# A nanobody against a DUF3892 protein from Halorubrum

The surface covered by the nanobody combined three parts of the target, a DUF3892 domain-containing protein from Halorubrum: the amino terminus, an acidic turn flanked by strands bearing aromatic residues, and a glycine-rich loop leading into a tryptophan. All structures and binding effects here were computed rather than measured, and could be mistaken.

Target sequence: MPNPDYVITEVSYDNDHSRITHVKRAVYDDSENTFGSESVTSRQTVVNSIESGDEYYTVPPDGNGGYTWGDSVDVVNINGEKFIRTDGNRVRGDNLGELPEF

Starting nanobody: QVQLQESGGGLVQAGGSLRLSCTYSGQIYGIIAIGWFRQAPGKERETVATIFSLGGRTQYADAVKGRFTISRDNAKDTVYLEMNSLKPEDTAVYYCASSTKGSREDEYDNWGQGTQVTVSS

Here is the predicted structure of the unmutated complex.
Amino acid sequence: MPNPDYVITEVSYDNDHSRITHVKRAVYDDSENTFGSESVTSRQTVVNSIESGDEYYTVPPDGNGGYTWGDSVDVVNINGEKFIRTDGNRVRGDNLGELPEF
Amino acid sequence: QVQLQESGGGLVQAGGSLRLSCTYSGQIYGIIAIGWFRQAPGKERETVATIFSLGGRTQYADAVKGRFTISRDNAKDTVYLEMNSLKPEDTAVYYCASSTKGSREDEYDNWGQGTQVTVSS
Repeated sequence: MPNPDYVITEVSYDNDHSRITHVKRAVYDDSENTFGSESVTSRQTVVNSIESGDEYYTVPPDGNGGYTWGDSVDVVNINGEKFIRTDGNRVRGDNLGELPEF
Repeated sequence: QVQLQESGGGLVQAGGSLRLSCTYSGQIYGIIAIGWFRQAPGKERETVATIFSLGGRTQYADAVKGRFTISRDNAKDTVYLEMNSLKPEDTAVYYCASSTKGSREDEYDNWGQGTQVTVSS
């Protein structure tokens, strides 16, 4: 069962849609099984957070007006450049799956 | 594994109100939805209302929109169904259930034992 520190609900890309710039994240409260207020968080903050040991999951819309569990988010390091991904591929690019954009 | 227990059912006159409670205990993290369902004699069980644990959003069956409200009180580990303007056709056994997979009825994997609601005319 997913029990992350944070959830990501939305993603923001740069102008040419080549790189994530920000996410909307919230603290996941496992004792209440909910998440709090979302905040806009920079890509670098997410990378630093994951590298410090925090666990992240995406929570995409489920098609019925709610959310469902997506996938865990990892930092992938390719030739010294870091990317955030959910699919486990060692590809030079960010990919958080199908999340709403802001 | 989560345990669910309904309470608050009973007999009420048409136009009246009841509040059902669904108290949950055990492991609750990872649950994506808690729902109220009902089954009248001779009819198929139907969804009444859903509250999504992730984000707190709610959905309602058309037949109960504007009359029923689902809510969650995290301090009491309880999901409520406030039922107002009750009609005889609301008579049913009401069930609370939780899902870890999705919000379709066949994805609910833990069920309470049910509480009877009877609305007299």

Numbering runs sequentially along each chain, with no antibody scheme. Each variant was built on the best design so far, the current lead, and compared with it.

## Backbone contacts and the CDR2 loop

The first variant changed binder glycine 30 to arginine. This CDR1 glycine hydrogen-bonded through its backbone to the target's Tyr28, Asn33 and Trp69. The change was predicted to leave a poorer binder than the starting design, with no reliable placement on the target. A long, charged side chain probably fitted badly where the backbone approached so closely.

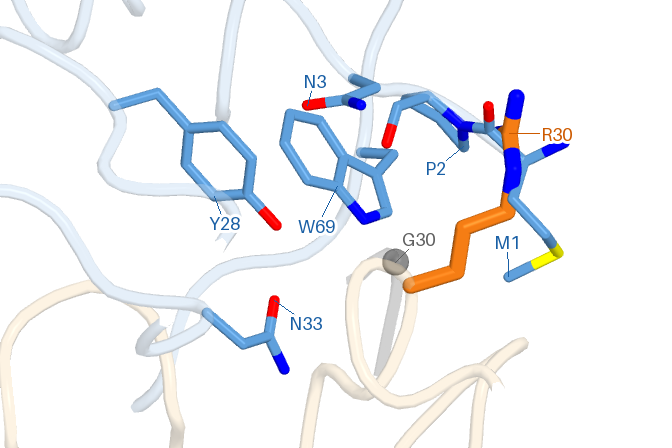
Glycine 30 to arginine, overlaid on the lead's pose near target Tyr28, Asn33 and Trp69, with the old side chain gray, the new one orange and target residues blue. In every panel, a dashed line is a polar contact in that particular model; the discussion ignores those that don't recur across predictions.

Next came phenylalanine 52 to tyrosine in CDR2, with threonine 100 to valine and serine 103 to proline in CDR3. Phe52 lay against the target's Gly65 and Gly66, Thr100 touched its Met1, and Ser103 hydrogen-bonded to its Asp62 and Asn64. Predicted affinity declined, and the complex was uncertain. Proline lacks serine's hydroxyl, a plausible cost, though the three changes could not be separated.

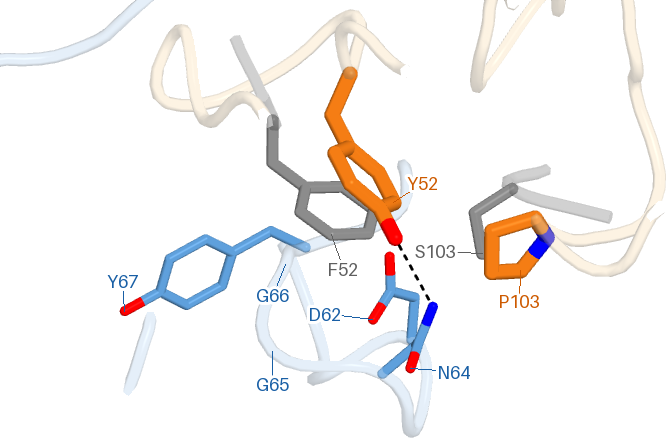
Phenylalanine 52 to tyrosine and serine 103 to proline, with target Asp62, Asn64, Gly65 and Gly66.

Another variant changed serine 53 to aspartate, leucine 54 to tyrosine and glycine 55 to serine, all in CDR2. Ser53 bonded to the target's Asn33 and Thr34, Leu54 packed against its Tyr28, Phe35 and Tyr67, and Gly55 grazed its Phe35. The computed effect on binding was negative, and no convincing arrangement emerged. Added charge near the acidic turn, or added bulk among the rings, may have been responsible.

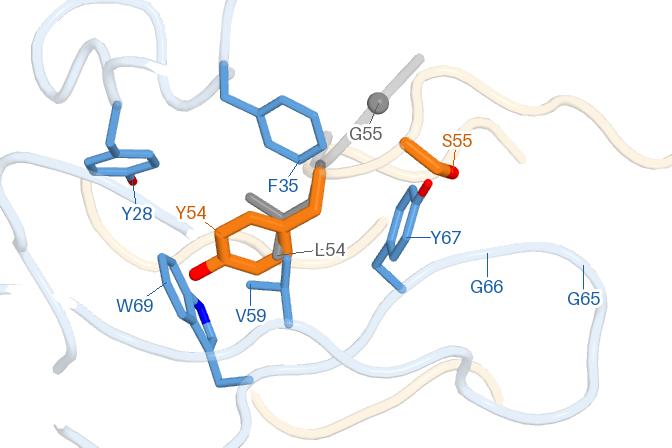
Leucine 54 to tyrosine and glycine 55 to serine, overlaid on the lead's pose near target Tyr28, Phe35 and Tyr67.

## The amino terminus and the glycine-rich loop

Tyrosine 29 to tryptophan was paired with arginine 104 to tyrosine. The binder's Tyr29 rested on the target's Met1, Asn3, Tyr28 and Asp30, while Arg104 only brushed its Asn64. In silico, the pair raised affinity, and this variant became the current lead. Trp29 kept those contacts except for Tyr28. Tyr104 packed on the target's Asn64 and hydrogen-bonded to its Gly63 backbone. A ring with a polar tip seemed well suited to this exposed loop, although either change could have contributed.

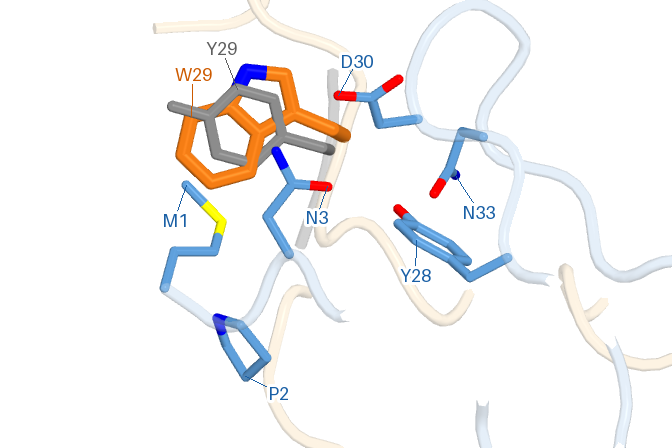
Tyrosine 29 to tryptophan, with target Met1, Asn3, Tyr28 and Asp30.

The following variant combined leucine 54 to glutamate, serine 103 to valine and tyrosine 104 to phenylalanine. Leu54 now touched the target's Thr9, Phe35 and Tyr67, while Ser103 and Tyr104 bonded to its loop from Asp62 to Asn64. It was expected to bind far less tightly than the current lead, and could not be placed with confidence. It put charge on a hydrophobic patch and removed hydrogen-bonding hydroxyls, any of which might have hurt.

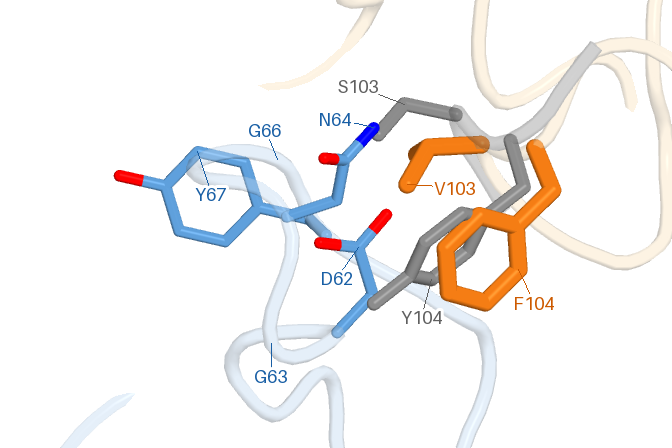
Tyrosine 104 to phenylalanine and serine 103 to valine, overlaid on the lead's pose near target Asp62, Gly63 and Asn64.

## The patch around the target's Trp69

Isoleucine 32 to leucine was tried alone, at a CDR1 position that packed against the target's Tyr67, Thr68 and Trp69. This was predicted to make a better binder, and it became the current lead. Leu32 kept Thr68 and Trp69 and exchanged Tyr67 for Phe35. Elsewhere, binder Ser103 gained further bonds to the target's Asn64, while binder Gln59 lost its hold on Gly65. Moving the branch one carbon outward probably let the same hydrophobic volume settle more comfortably.

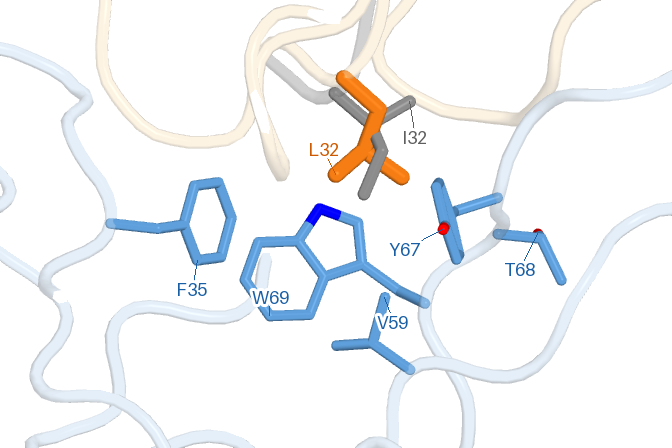
Isoleucine 32 to leucine, with target Phe35, Tyr67, Thr68 and Trp69.

Leucine 32 to phenylalanine then came with tyrosine 104 to phenylalanine, altering the contact with the target's Phe35, Thr68 and Trp69 and the one with its Gly63 and Asn64. Predicted affinity fell sharply, with no dependable model of the complex. The ring at 32 may have been too large, or the hydroxyl at 104 missed.

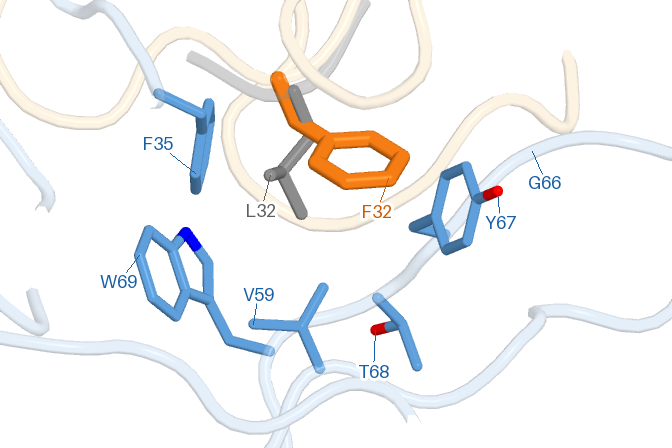
Leucine 32 to phenylalanine, overlaid on the lead's pose near target Phe35, Thr68 and Trp69.

The same two contacts were altered by leucine 32 to valine with tyrosine 104 to leucine. The computed outcome was strongly negative for binding, and the binder's position was unresolved. Valine has a shorter reach, and leucine cannot make tyrosine's side-chain hydrogen bond, so both sites may have suffered.

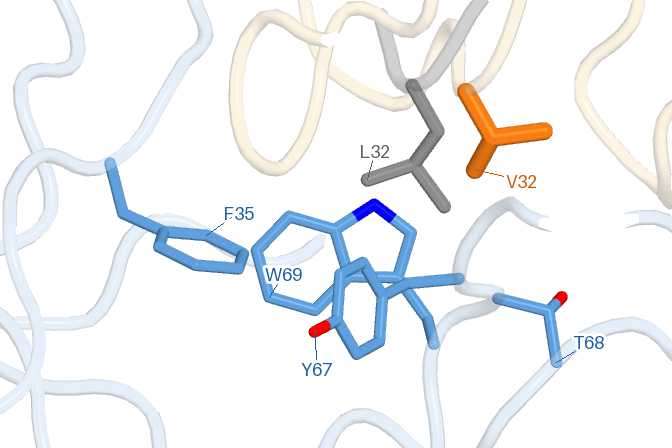
Leucine 32 to valine, with target Phe35, Tyr67, Thr68 and Trp69.

Leucine 32 to arginine, leucine 54 to isoleucine and tyrosine 104 to phenylalanine followed. Both leucines packed on the target's Phe35, and Tyr104 bonded to its Gly63 backbone. In silico, affinity dropped steeply, without a credible bound arrangement. Charge among the aromatic rings was one suspect, but the companion changes prevented firm attribution.

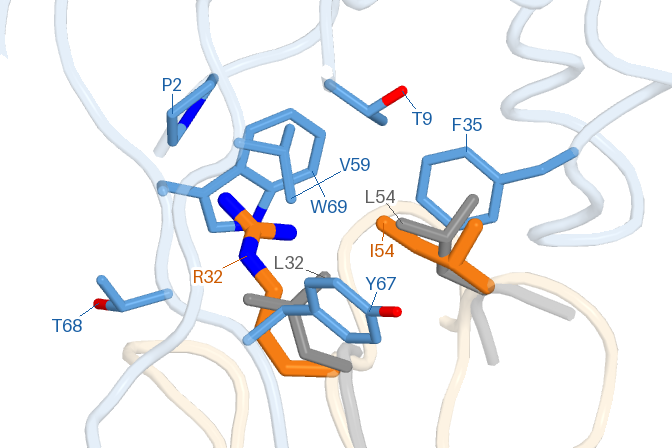
Leucine 54 to isoleucine and leucine 32 to arginine, overlaid on the lead's pose near target Thr9, Phe35, Tyr67 and Trp69.

## CDR1 along the acidic turn

Isoleucine 28 to valine was combined with threonine 100 to proline. Ile28 packed on the target's Glu32 and Asn33, and Thr100 on its Met1. This variant was expected to bind much less tightly than the current lead. Val28 no longer reached Glu32, Pro100 still touched Met1, and binder Gly30 lost its bond to Asn33, while binder Arg57 shifted from Gly65 to Tyr67. CDR1 may have loosened, though these modest shifts hardly explained so large a drop.

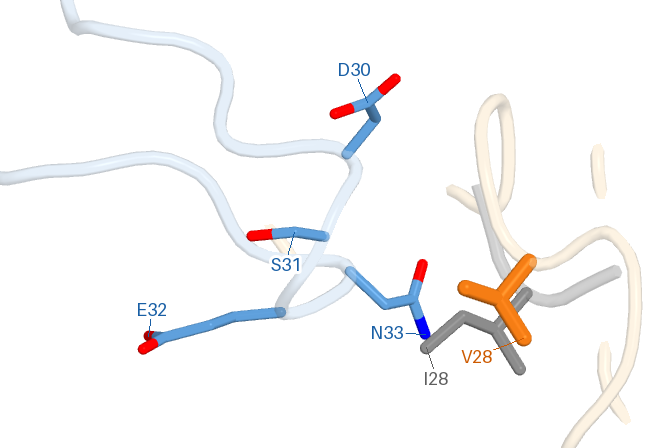
Isoleucine 28 to valine, with target Asp30, Ser31, Glu32 and Asn33.

One variant changed isoleucine 28 to leucine, glycine 30 to phenylalanine and leucine 32 to tyrosine. Between them, these residues contacted the target's Tyr28, Glu32, Asn33, Phe35, Thr68 and Trp69. It was predicted to be a far poorer binder and had no well-defined position on the target. Two added rings probably crowded this closely fitted stretch.

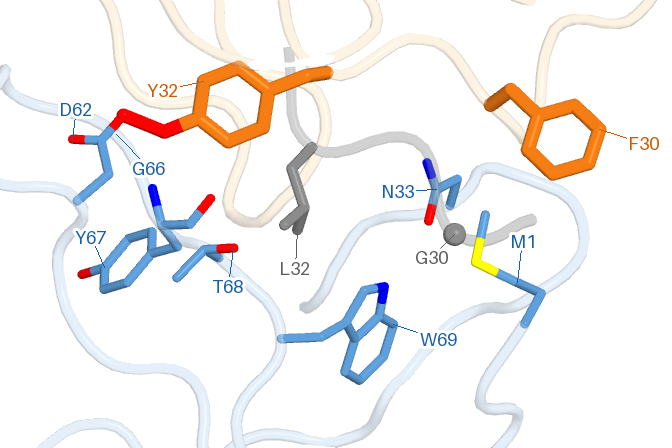
Leucine 32 to tyrosine and glycine 30 to phenylalanine, with target Asn33, Tyr67, Thr68 and Trp69.

Tryptophan 29 to tyrosine was then tried alone, where the indole lay on the target's Met1, Asn3, Tyr28 and Asp30. Predicted affinity stayed about the same, and the lead kept its tryptophan. Tyrosine covered the same residues, so either ring appeared sufficient. This suggested that the earlier paired gain had come mainly from binder Tyr104.

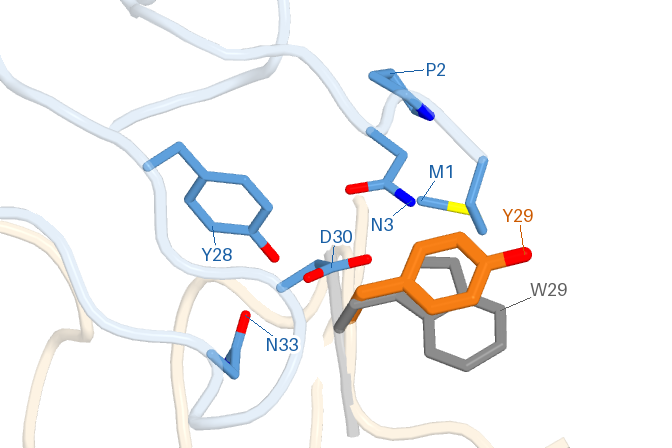
Tryptophan 29 to tyrosine, with target Met1, Asn3, Tyr28 and Asp30.

Isoleucine 31 to histidine came with serine 103 to histidine. The Ile31 backbone bonded to the target's Asn33, and Ser103 used both backbone and side chain to hold its Asp62 and Asn64. The computed effect on binding was heavily negative, leaving the complex in doubt. An imidazole may have been too bulky for serine's niche, though the change at 31 could also have disturbed CDR1.

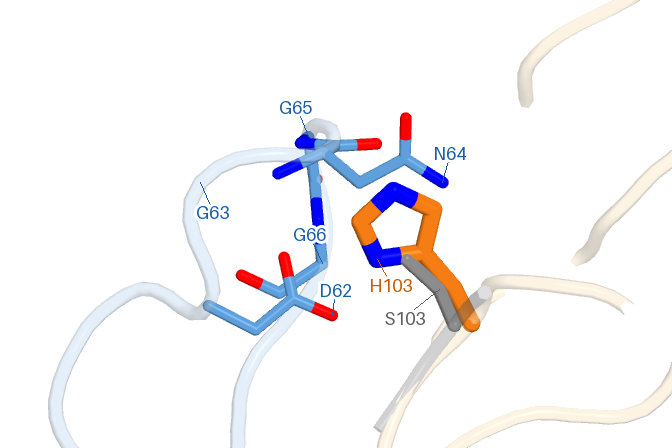
Serine 103 to histidine, overlaid on the lead's pose near target Asp62, Gly63 and Asn64.

## The aromatic residues and their surroundings

Leucine 32 to aspartate altered only the residue against the target's Phe35, Thr68 and Trp69. In silico, it lowered affinity greatly, and no trustworthy placement was found. A carboxylate would probably have shed its water here with little compensation from the rings.

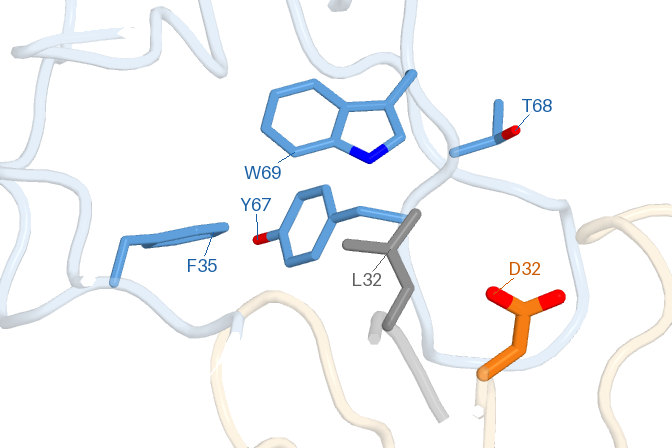
Leucine 32 to aspartate, with target Phe35, Tyr67, Thr68 and Trp69.

The next variant joined tryptophan 29 to tyrosine, serine 53 to proline and glutamate 107 to aspartate. Trp29 covered the patch around the target's Met1, Ser53 bonded to its Asn33 and packed on its Phe35, and Glu107 in CDR3 sat near the like charge of its Asp62. The variant was expected to bind much more tightly and became the current lead.

Tyr29 kept the same contacts, Pro53 stayed on Phe35 without the Asn33 bond, and Asp107 remained near Asp62. Binder Leu54 gained the target's Val59 and binder Asn74 its Thr34, while binder Leu32 left Phe35. Since the change at 29 had been neutral alone, the gain probably came from the other two. Proline may have stiffened CDR2 in a useful shape, or the shorter acid may have eased repulsion.

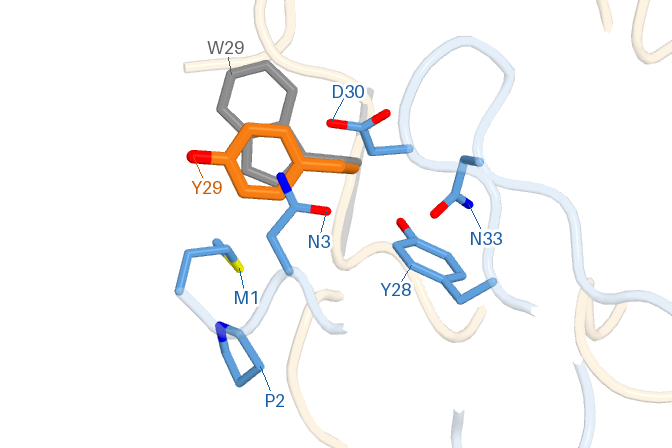
Tryptophan 29 to tyrosine, with target Met1, Asn3, Tyr28 and Asp30.

Tyrosine 29 to threonine, glycine 30 to methionine and phenylalanine 52 to tyrosine came next. The old residues respectively covered the target's Met1 patch, bonded to its Tyr28, Asn33 and Trp69, and lay on its Gly65 and Gly66. The combination was predicted to leave a much poorer binder. Thr29 made only glancing contact, while Tyr52 kept both glycines. Met30 packed against the target's Pro2, Asn3, Pro4, Tyr28 and Trp69, but the backbone bonds from binder positions 30 and 31 to Asn33 disappeared. The new packing apparently could not repay the lost ring and bonds.

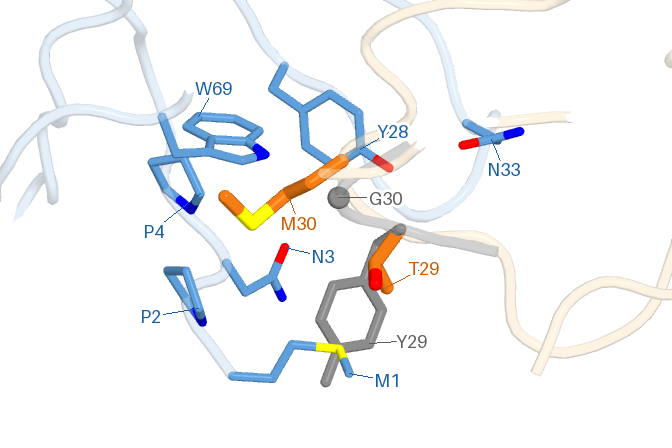
Glycine 30 to methionine and tyrosine 29 to threonine, with target Met1, Pro2, Tyr28, Asn33 and Trp69.

Leucine 32 to glycine removed the side chain lying on the target's Thr68 and Trp69. Predicted affinity declined severely, and the binder could not be positioned reliably. The likely causes were an unfilled hydrophobic space and a more flexible CDR1.

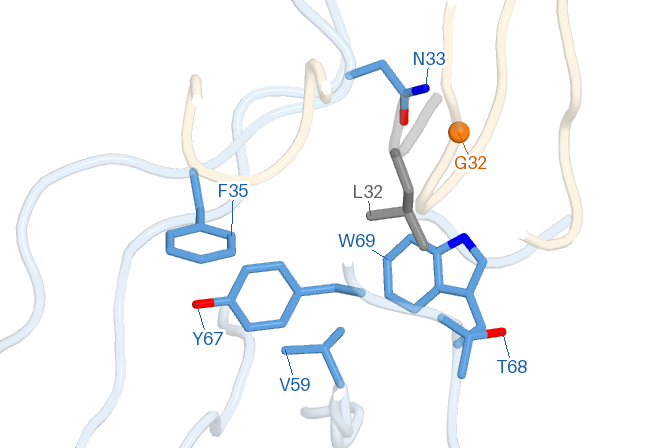
Leucine 32 to glycine, with target Phe35, Tyr67, Thr68 and Trp69.

Leucine 32 to isoleucine was combined with threonine 100 to serine and serine 103 to glycine. The old residues touched the target's Thr68 and Trp69, its Met1, and its Asp62 and Asn64, respectively. The computed result was strongly negative for binding. Ile32 packed on Tyr67 and Trp69, Ser100 kept Met1, and Gly103 retained only a backbone bond to Asp62. New backbone contacts formed elsewhere, but apparently did not offset undoing the leucine and losing the hydroxyl at 103.

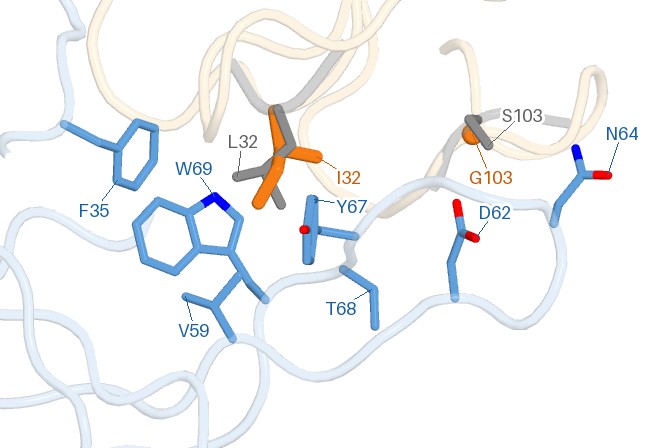
Leucine 32 to isoleucine and serine 103 to glycine, with target Asp62, Asn64, Tyr67 and Trp69.

## What the target wants from a binder

The best design overall carried isoleucine 32 to leucine, serine 53 to proline, arginine 104 to tyrosine and glutamate 107 to aspartate, with position 29 back at tyrosine. It was predicted to bind far better than the start, through a confidently modelled interface.

Final nanobody: QVQLQESGGGLVQAGGSLRLSCTYSGQIYGILAIGWFRQAPGKERETVATIFPLGGRTQYADAVKGRFTISRDNAKDTVYLEMNSLKPEDTAVYYCASSTKGSYEDDYDNWGQGTQVTVSS

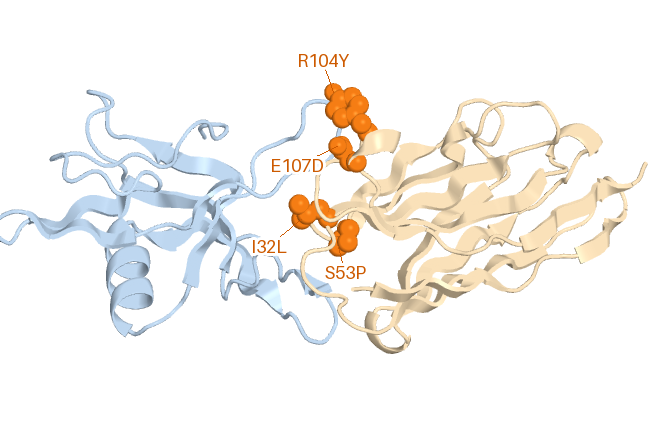
The whole final complex, with the target pale blue, the binder pale orange and side chains that differ from the start as orange spheres.

In CDR1, the predictions favored tyrosine or tryptophan at 29 over the target's amino terminus, glycine at 30 for a close backbone approach, and leucine at 32 against the target's Trp69. Position 32 gave the clearest evidence: leucine outperformed isoleucine, while aspartate and glycine each brought a large predicted loss.

With less certainty, because the changes came in groups, they favored Ile28 on the acidic turn, Phe52 on the target's glycines, and Pro53 and Leu54 against its Phe35. In CDR3 they favored the small, polar Ser103 and the hydroxyl-bearing ring of Tyr104 along the target's Asp62 to Asn64. Binder Asp107 was carried forward, but still faced a like charge. The predictions argued against bulk at 30, charge on the aromatic patch, and removing the hydroxyls that held the glycine-rich loop.